The binder covers a patch of the target where exposed β-strands run beside a helix, offering backbone hydrogen bonds and a largely hydrophobic surface. The target is the GNAT-domain toxin component of a Leptospira toxin-antitoxin system. All structures and binding effects here are computed; none is measured.

Target sequence: MFFETKQTKEWVGFTGFLNVSFEASFTPAVEIGWRLNFSFWNRGYATEAASTCLHYGFERLGFPKVVSFTSVLNTRSQSVMKRIGLKEIGFFRHPNLPSEHTLSEHVLYQIANPNELRPVRFPFFKLNR

Starting minibinder: MKLVPFKLGDEPGMFLIIPDDLEPVGVEVEESENGIVRITVTFDDDSKSEYIFTKEEILSQFQ

Predicted starting complex, target first:
Amino acid sequence: MFFETKQTKEWVGFTGFLNVSFEASFTPAVEIGWRLNFSFWNRGYATEAASTCLHYGFERLGFPKVVSFTSVLNTRSQSVMKRIGLKEIGFFRHPNLPSEHTLSEHVLYQIANPNELRPVRFPFFKLNR
Amino acid sequence: MKLVPFKLGDEPGMFLIIPDDLEPVGVEVEESENGIVRITVTFDDDSKSEYIFTKEEILSQFQ
């Protein structure tokens, strides 16, 4: 008996974490990234997906910090980085691009895991106060 | 939206983004020697969808 399975239900894009594959002053590092199918652009979906992904990375995967970087010309991606809480910390030229390439200059953003800033929870066994 | 986690090589975490009106209950991932990645998602109505990408297509989302 042959069954027709649904070929594909709609997908929006990808998000996730990569280990940065090149040597730079900030490596080793875990980067966060995303890319939406064009038909879903300009609807806040990148911010929503990246924010959910970042939360998962901090709460479930325990990353102490996460970076993201893009060409200085890519203002769309930089806006998402800012909205999900990353802060600009510097610039670098991407080592895998020629220095004269129009996209070679990159901006680097970073966020520390807020759980790294939480007080250590000790059993509060009792207090006579 | 919903994020469907899947394994890709040694990467720390990868997620397919799907619309909220879909209810995923399972995911299987197969990576061929040719760099073809097949993601099969099972939904709560027992239907399945296959999402087929090259590894390059997935990873270029982060370049």
């Amino acid at each position: 008996m042959f069954f027709e399975t649904k070929q594909t239900k709609e997908w929006v894009g990808f998000t996730g974490f990569l280990n940065v594959s090149f040597e730079a002053s900030f490596t080793p590092a875990v980067e966060i990234g995303w890319r939406l199918n064009f038909s879903f652009w300009n609807r806040g979906y990148a911010t929503e997906a990246a924010s959910t992904c970042l939360h998962y990375g901090f709460e479930r995967l325990g990353f102490p910090k996460v970076v993201s970087f893009t060409s200085v010309l890519n203002t769309r991606s930089q806006s998402v980085m800012k909205r999900i809480g990353l802060k600009e910390i510097g610039f670098f030229r991407h080592p895998n691009l020629p220095s004269e390439h129009t996209l070679s200059e990159h901006v680097l953003y970073q966020i520390a895991n807020p759980n790294e800033l939480r007080p250590v929870r000790f059993p509060f066994f009792k207090l006579n106060r | 939206m919903k994020l469907v986690p899947f394994k890709l090589g040694d990467e720390p975490g990868m997620f397919l983004i799907i619309p909220d009106d879909l209810e995923p209950v399972g995911v299987e991932v197969e990576e061929s020697e040719n760099g073809i990645v097949r993601i099969t998602v099972t939904f709560d109505d027992d239907s399945k969808s296959e999402y087929i990408f090259t590894k390059e297509e997935i990873l270029s989302q982060f370049q």

At the start, the binder's second strand pairs with the target backbone through G13, F15 and I17, its fifth strand meets target K9 and W11, and its C-terminal end lies near target L18 and R35. Mutations are always in the binder, and each variant is compared with the working design, the best so far.

If the starting design acquires Q61->V, which way is binding predicted to move?

Result: Upward. At the end of the binder's helix, glutamine hydrogen-bonds to target R35. Valine gives up that bond but rests against target G33, W34 and R35, suggesting that compact nonpolar contact is worth more here. This becomes the working design.

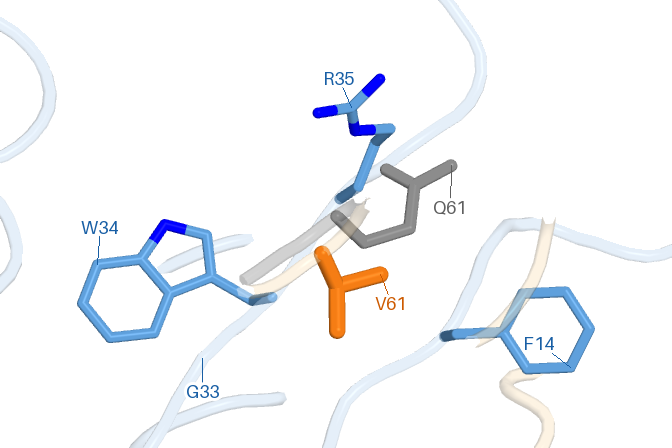
Q61->V beside target G33, W34 and R35, with the old side chain gray, the new one orange and target residues blue. The close-ups each come from a single predicted structure, whose polar contacts are dashed; the text counts only contacts that most of the models share.

Where does the P19->K variant stand against the working design in predicted binding?

Result: Behind. Proline, in the second strand, lies against target E10 and V12. Lysine trades those contacts for a hydrogen bond to target Y45 and brings its positive charge near target R43, apparently a poor exchange in this setting.

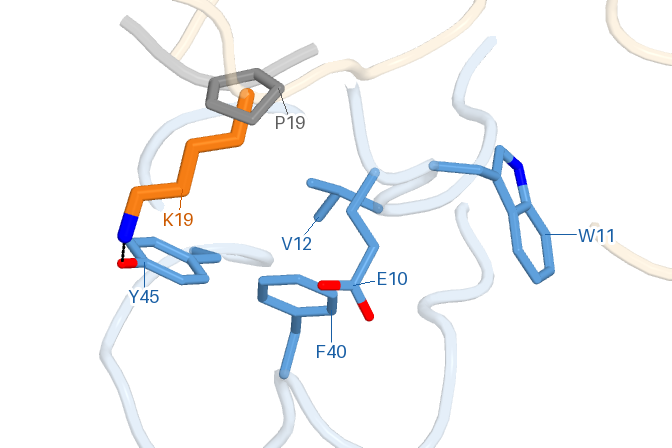
P19->K with target E10, V12 and Y45.

Quick check on M1->L, L3->M, I58->V and F62->P together: predicted gain, loss or wash?

Result: Loss. Binder F62 spreads over target G16 to L18 and E31 to G33, whereas proline reaches only W34. Position 1 also loses its backbone hydrogen bond to target E48. The missing ring is a plausible cause, though the mutations are not separated.

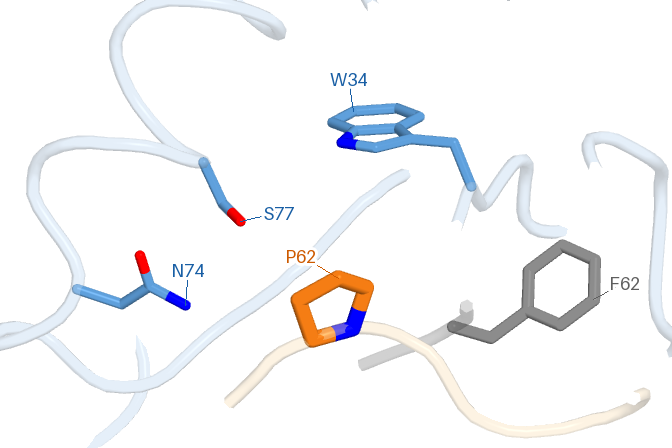
F62->P, with the old binder laid onto the new pose, near target W34, N74 and S77.

Suppose the working design takes P5->K, D10->K, L22->N and Y51->S. Which way should binding move?

Result: Sharply downward, by prediction. Binder Y51, in the fifth strand, covers target T8, K9 and W11 and hydrogen-bonds to the K9 backbone. Serine only grazes W11. The lysine at position 5 finds target Y56, but that probably cannot replace so much buried surface.

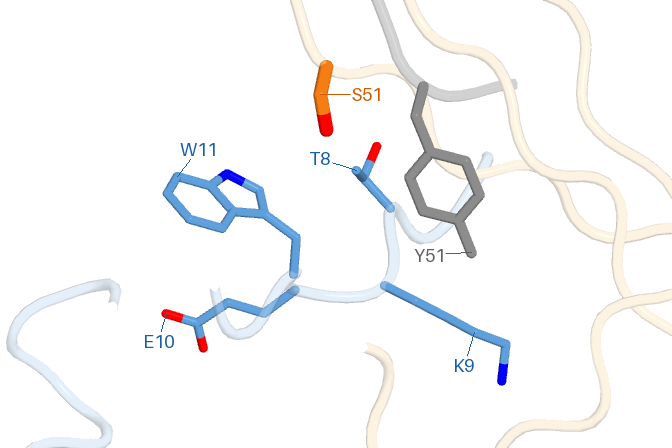
Y51->S with target T8, K9 and W11.

How does the E11->Q variant compare in modelled binding?

Result: Level. Both side chains lean on target L18 from a binder loop, so the negative charge seems dispensable. The working design keeps E11.

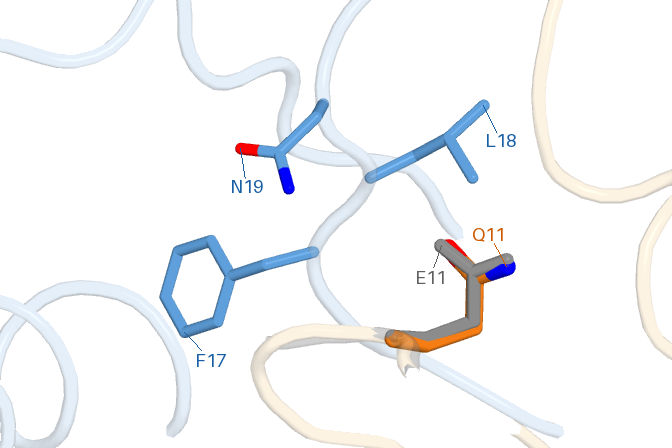
E11->Q with target F17, L18 and N19.

E11->Q, F15->I, Y51->F and Q63->D together: computed gain, loss or wash?

Result: Loss. Isoleucine 15 preserves the strand pairing with target T15 but loses the ring's contacts with target G16, F17 and Y56. Phenylalanine 51 lacks the hydroxyl for bonding to the target K9 backbone. Either may outweigh the new hydrogen bonds from D63 to target T70 and H94.

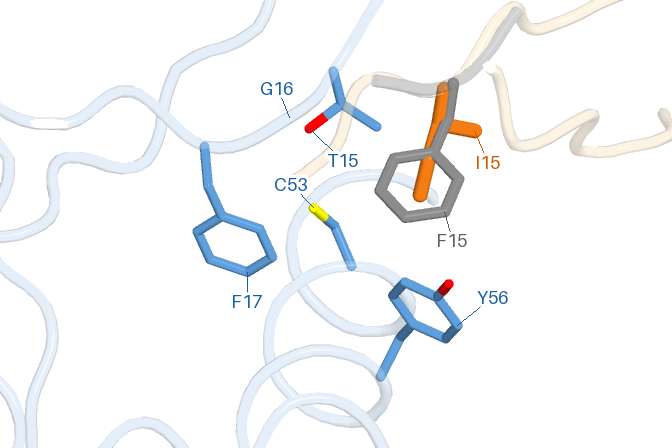
F15->I with target T15, F17, C53 and Y56.

With I17->M, which direction would predicted binding take?

Result: Downward. Binder I17 pairs with the backbone of target V12 and G13, its side chain nestling by target T15 and A49. Methionine keeps these contacts and adds target L36, so the local contacts do not explain the drop. Its greater flexibility may carry a cost.

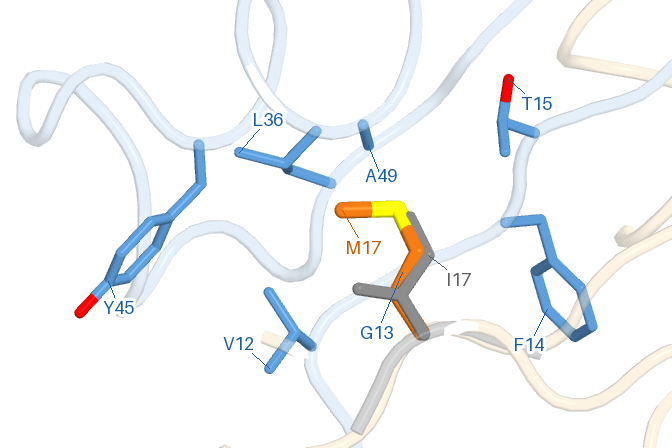
I17->M with target V12, G13, L36 and A49.

Where does the variant with G13->E, I17->V, I58->T and F62->I stand in predicted binding?

Result: Far behind. Glutamate 13 gains a hydrogen bond to target Y56, but valine 17 loses target T15, threonine 58 scarcely reaches target F14, and isoleucine 62 leaves the patch around target L18 and G33. Hydrophobic contact thins in several places at once.

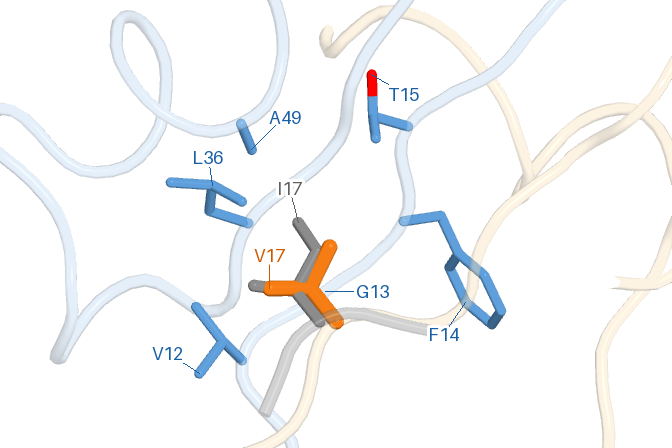
I17->V with target V12, F14, T15 and A49.

What about I17->M, P19->I, S47->E and S60->D: predicted gain, loss or wash?

Result: Loss. Binder E47 forms a salt bridge with target K9, as does D60 with target R35. However, position 17 loses its backbone pairing with target V12 and G13, and isoleucine 19 makes only glancing contact. Charge pairs at the edges seem unable to offset a loosened central strand.

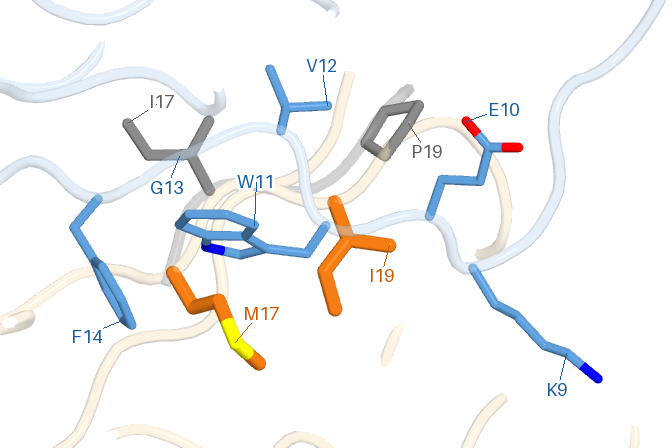
I17->M and P19->I, with the old binder laid onto the new pose, along target K9 to F14.

If the working design acquires P5->M, F15->Y, K48->S and F62->I, which way is binding expected to go?

Result: Steeply downward. Tyrosine 15 retains most of the old contacts but loses target F17, and brings a hydroxyl into a largely nonpolar site. Isoleucine 62 covers less than the ring did, losing target G16, F17 and I32. Either could contribute; positions 5 and 48 make little contact.

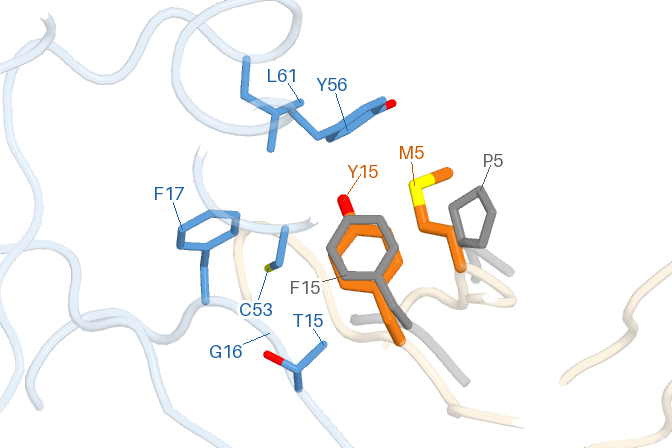
F15->Y and P5->M with target T15, C53, Y56 and L61.

How does the variant with M14->I, I18->V, E50->D and Y51->W compare in modelled binding?

Result: Far behind. Tryptophan 51 still bonds to the target K9 backbone, though it loses T8. In the second strand, position 14 loosens its hold on target G16 and position 18 loses target W11. The decline may be the sum of these losses.

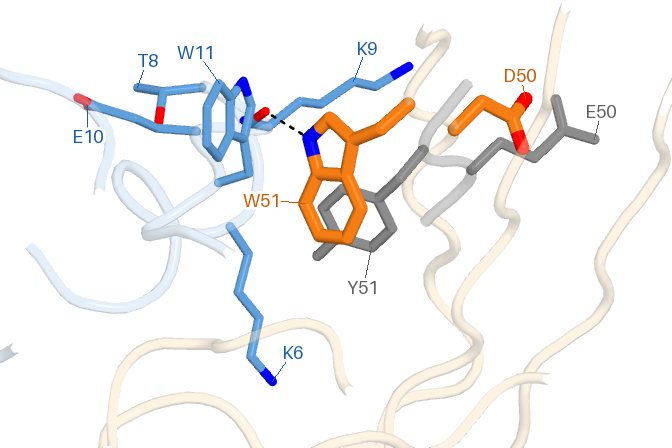
Y51->W and E50->D with target T8, K9 and W11.

Quick check on F62->E: computed gain, loss or wash?

Result: Loss. Glutamate merely brushes target W34 and R35, leaving the ring's site around target L18 and G33. This single mutation supports the idea that the site prefers a broad hydrophobic side chain, and nearby target E31 would hardly welcome another negative charge.

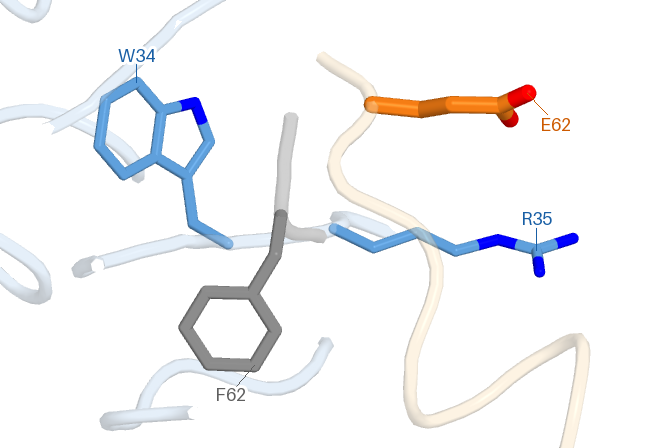
F62->E, with the old binder laid onto the new pose, near target W34 and R35.

Given P19->Q, which way would predicted binding move?

Result: Downward. Glutamine only skims target K9, V12 and Y45, where proline sits snugly against E10 and V12. Binder D20 gains a salt bridge to target K9, but this apparently does not compensate.

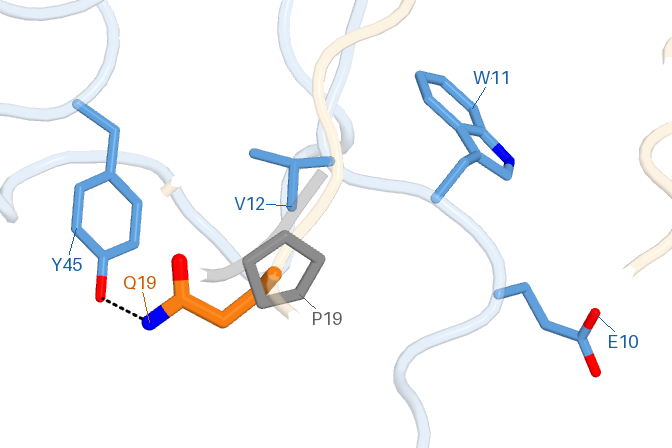
P19->Q with target E10, V12 and Y45.

Where does the P12->K variant stand in computed binding?

Result: Level. The loop proline contacts target F17, L18, N19 and F63, while lysine just grazes F17. The contacts do not explain why this costs so little. P12 stays.

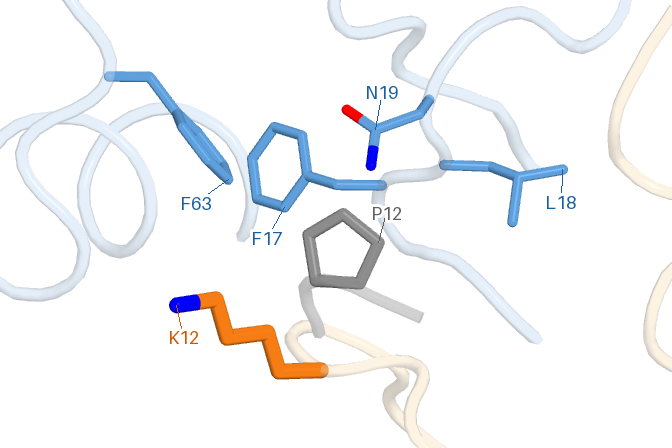
P12->K with target F17, L18, N19 and F63.

P19->S, F43->H, Y51->M and Q63->F together: predicted gain, loss or wash?

Result: A large loss. Serine 19 adds a backbone hydrogen bond with target E10, but the other new side chains find no lasting contact. Removing both F43 and Y51 strips the binder's aromatic cover from target K9, which probably contributes.

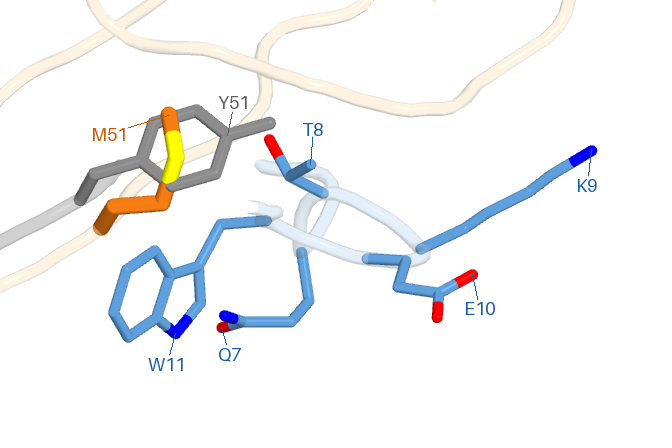
Y51->M with target T8, K9 and W11.

If the working design takes F53->Y, which way is binding expected to move?

Result: Downward. Either ring, projecting from the fifth strand, meets target W11 and F14, though binder L16 loses W11 in the variant. The added hydroxyl may be awkward to accommodate in this aromatic cluster.

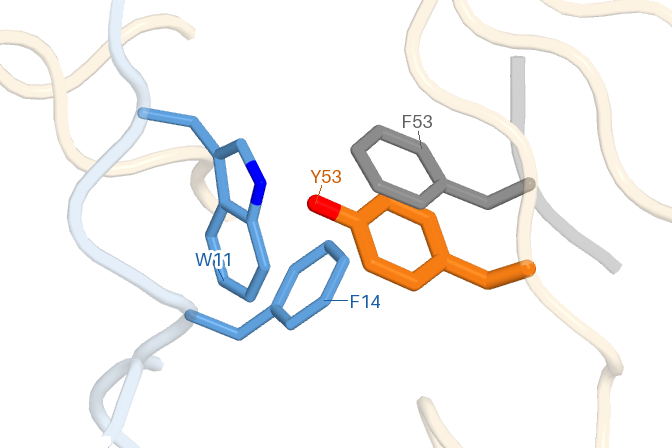
F53->Y with target W11 and F14.

How does the G13->Q variant compare in predicted binding?

Result: Ahead. Glycine offers only a backbone hydrogen bond with target F17. Glutamine keeps it and extends a side chain onto target Y56 and L61, plausibly covering unused surface. Glutamate also reaches Y56, but its companion mutations obscure its own effect. G13->Q joins the working design.

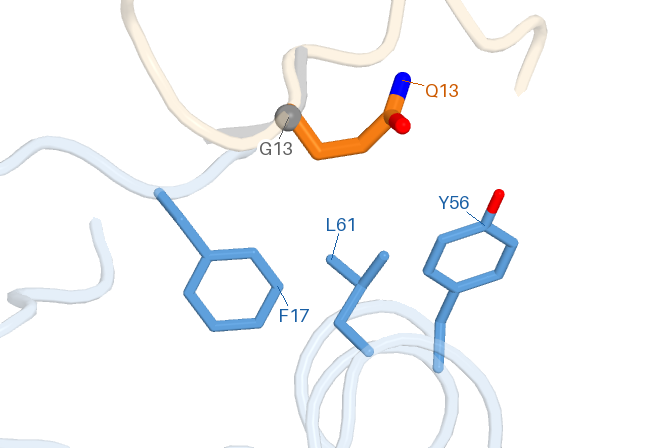
G13->Q with target F17, Y56 and L61.

Quick check on L16->I, I17->L, P19->K and D20->S: computed gain, loss or wash?

Result: Gain. Isoleucine 16 keeps target W11 and F14, and leucine 17 keeps its strand pairing, though it loses target T15. Lysine 19 now makes backbone hydrogen bonds with target K9 and E10 and rests on F40, although it is still near R43. Serine 20 contacts target K9 and removes a negative charge from beside target E48. Since P19->K alone is predicted to weaken binding, context seems to matter, and the credit belongs to the set. All four are kept.

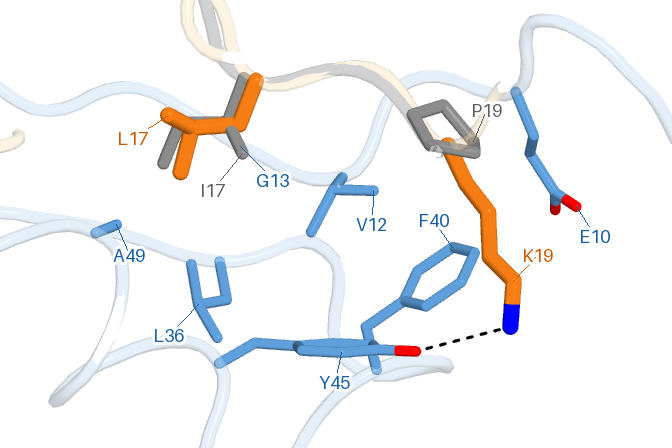
I17->L and P19->K with target E10, V12, F40 and A49.

The best design therefore carries G13->Q, L16->I, I17->L, P19->K, D20->S and Q61->V, and is predicted to bind far better than the start, with a confidently modelled interface.

Final minibinder: MKLVPFKLGDEPQMFILIKSDLEPVGVEVEESENGIVRITVTFDDDSKSEYIFTKEEILSVFQ

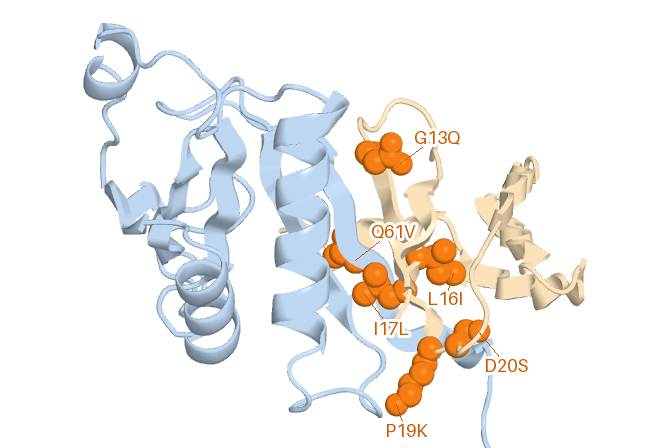
The final complex, with the target pale blue, the binder pale orange and side chains that differ from the start as orange spheres.

For this target, the predictions favor a binder strand that pairs with the target backbone through positions 13, 15, 17 and, in the best design, 19. Along it they favor glutamine over glycine at 13, reaching target Y56 and L61, phenylalanine at 15 against target C53 and Y56, and isoleucine or leucine at 17 near target A49. Position 19 does best as proline unless its neighbors change too.

Around that strand, they favor aromatic and nonpolar cover: binder Y51 by target K9 and W11, F53 by target W11 and F14, a compact valine at 61 by target W34, and F62 over target L18 and G33. The evidence for F15 and Y51 comes only from combined mutations. Loop positions 11 and 12 tolerate the replacements tried.

The predictions argue against methionine at 17, a hydroxyl on the ring at 53, replacing the ring at 62, and counting on peripheral salt bridges to make up for lost strand pairing or hydrophobic contact.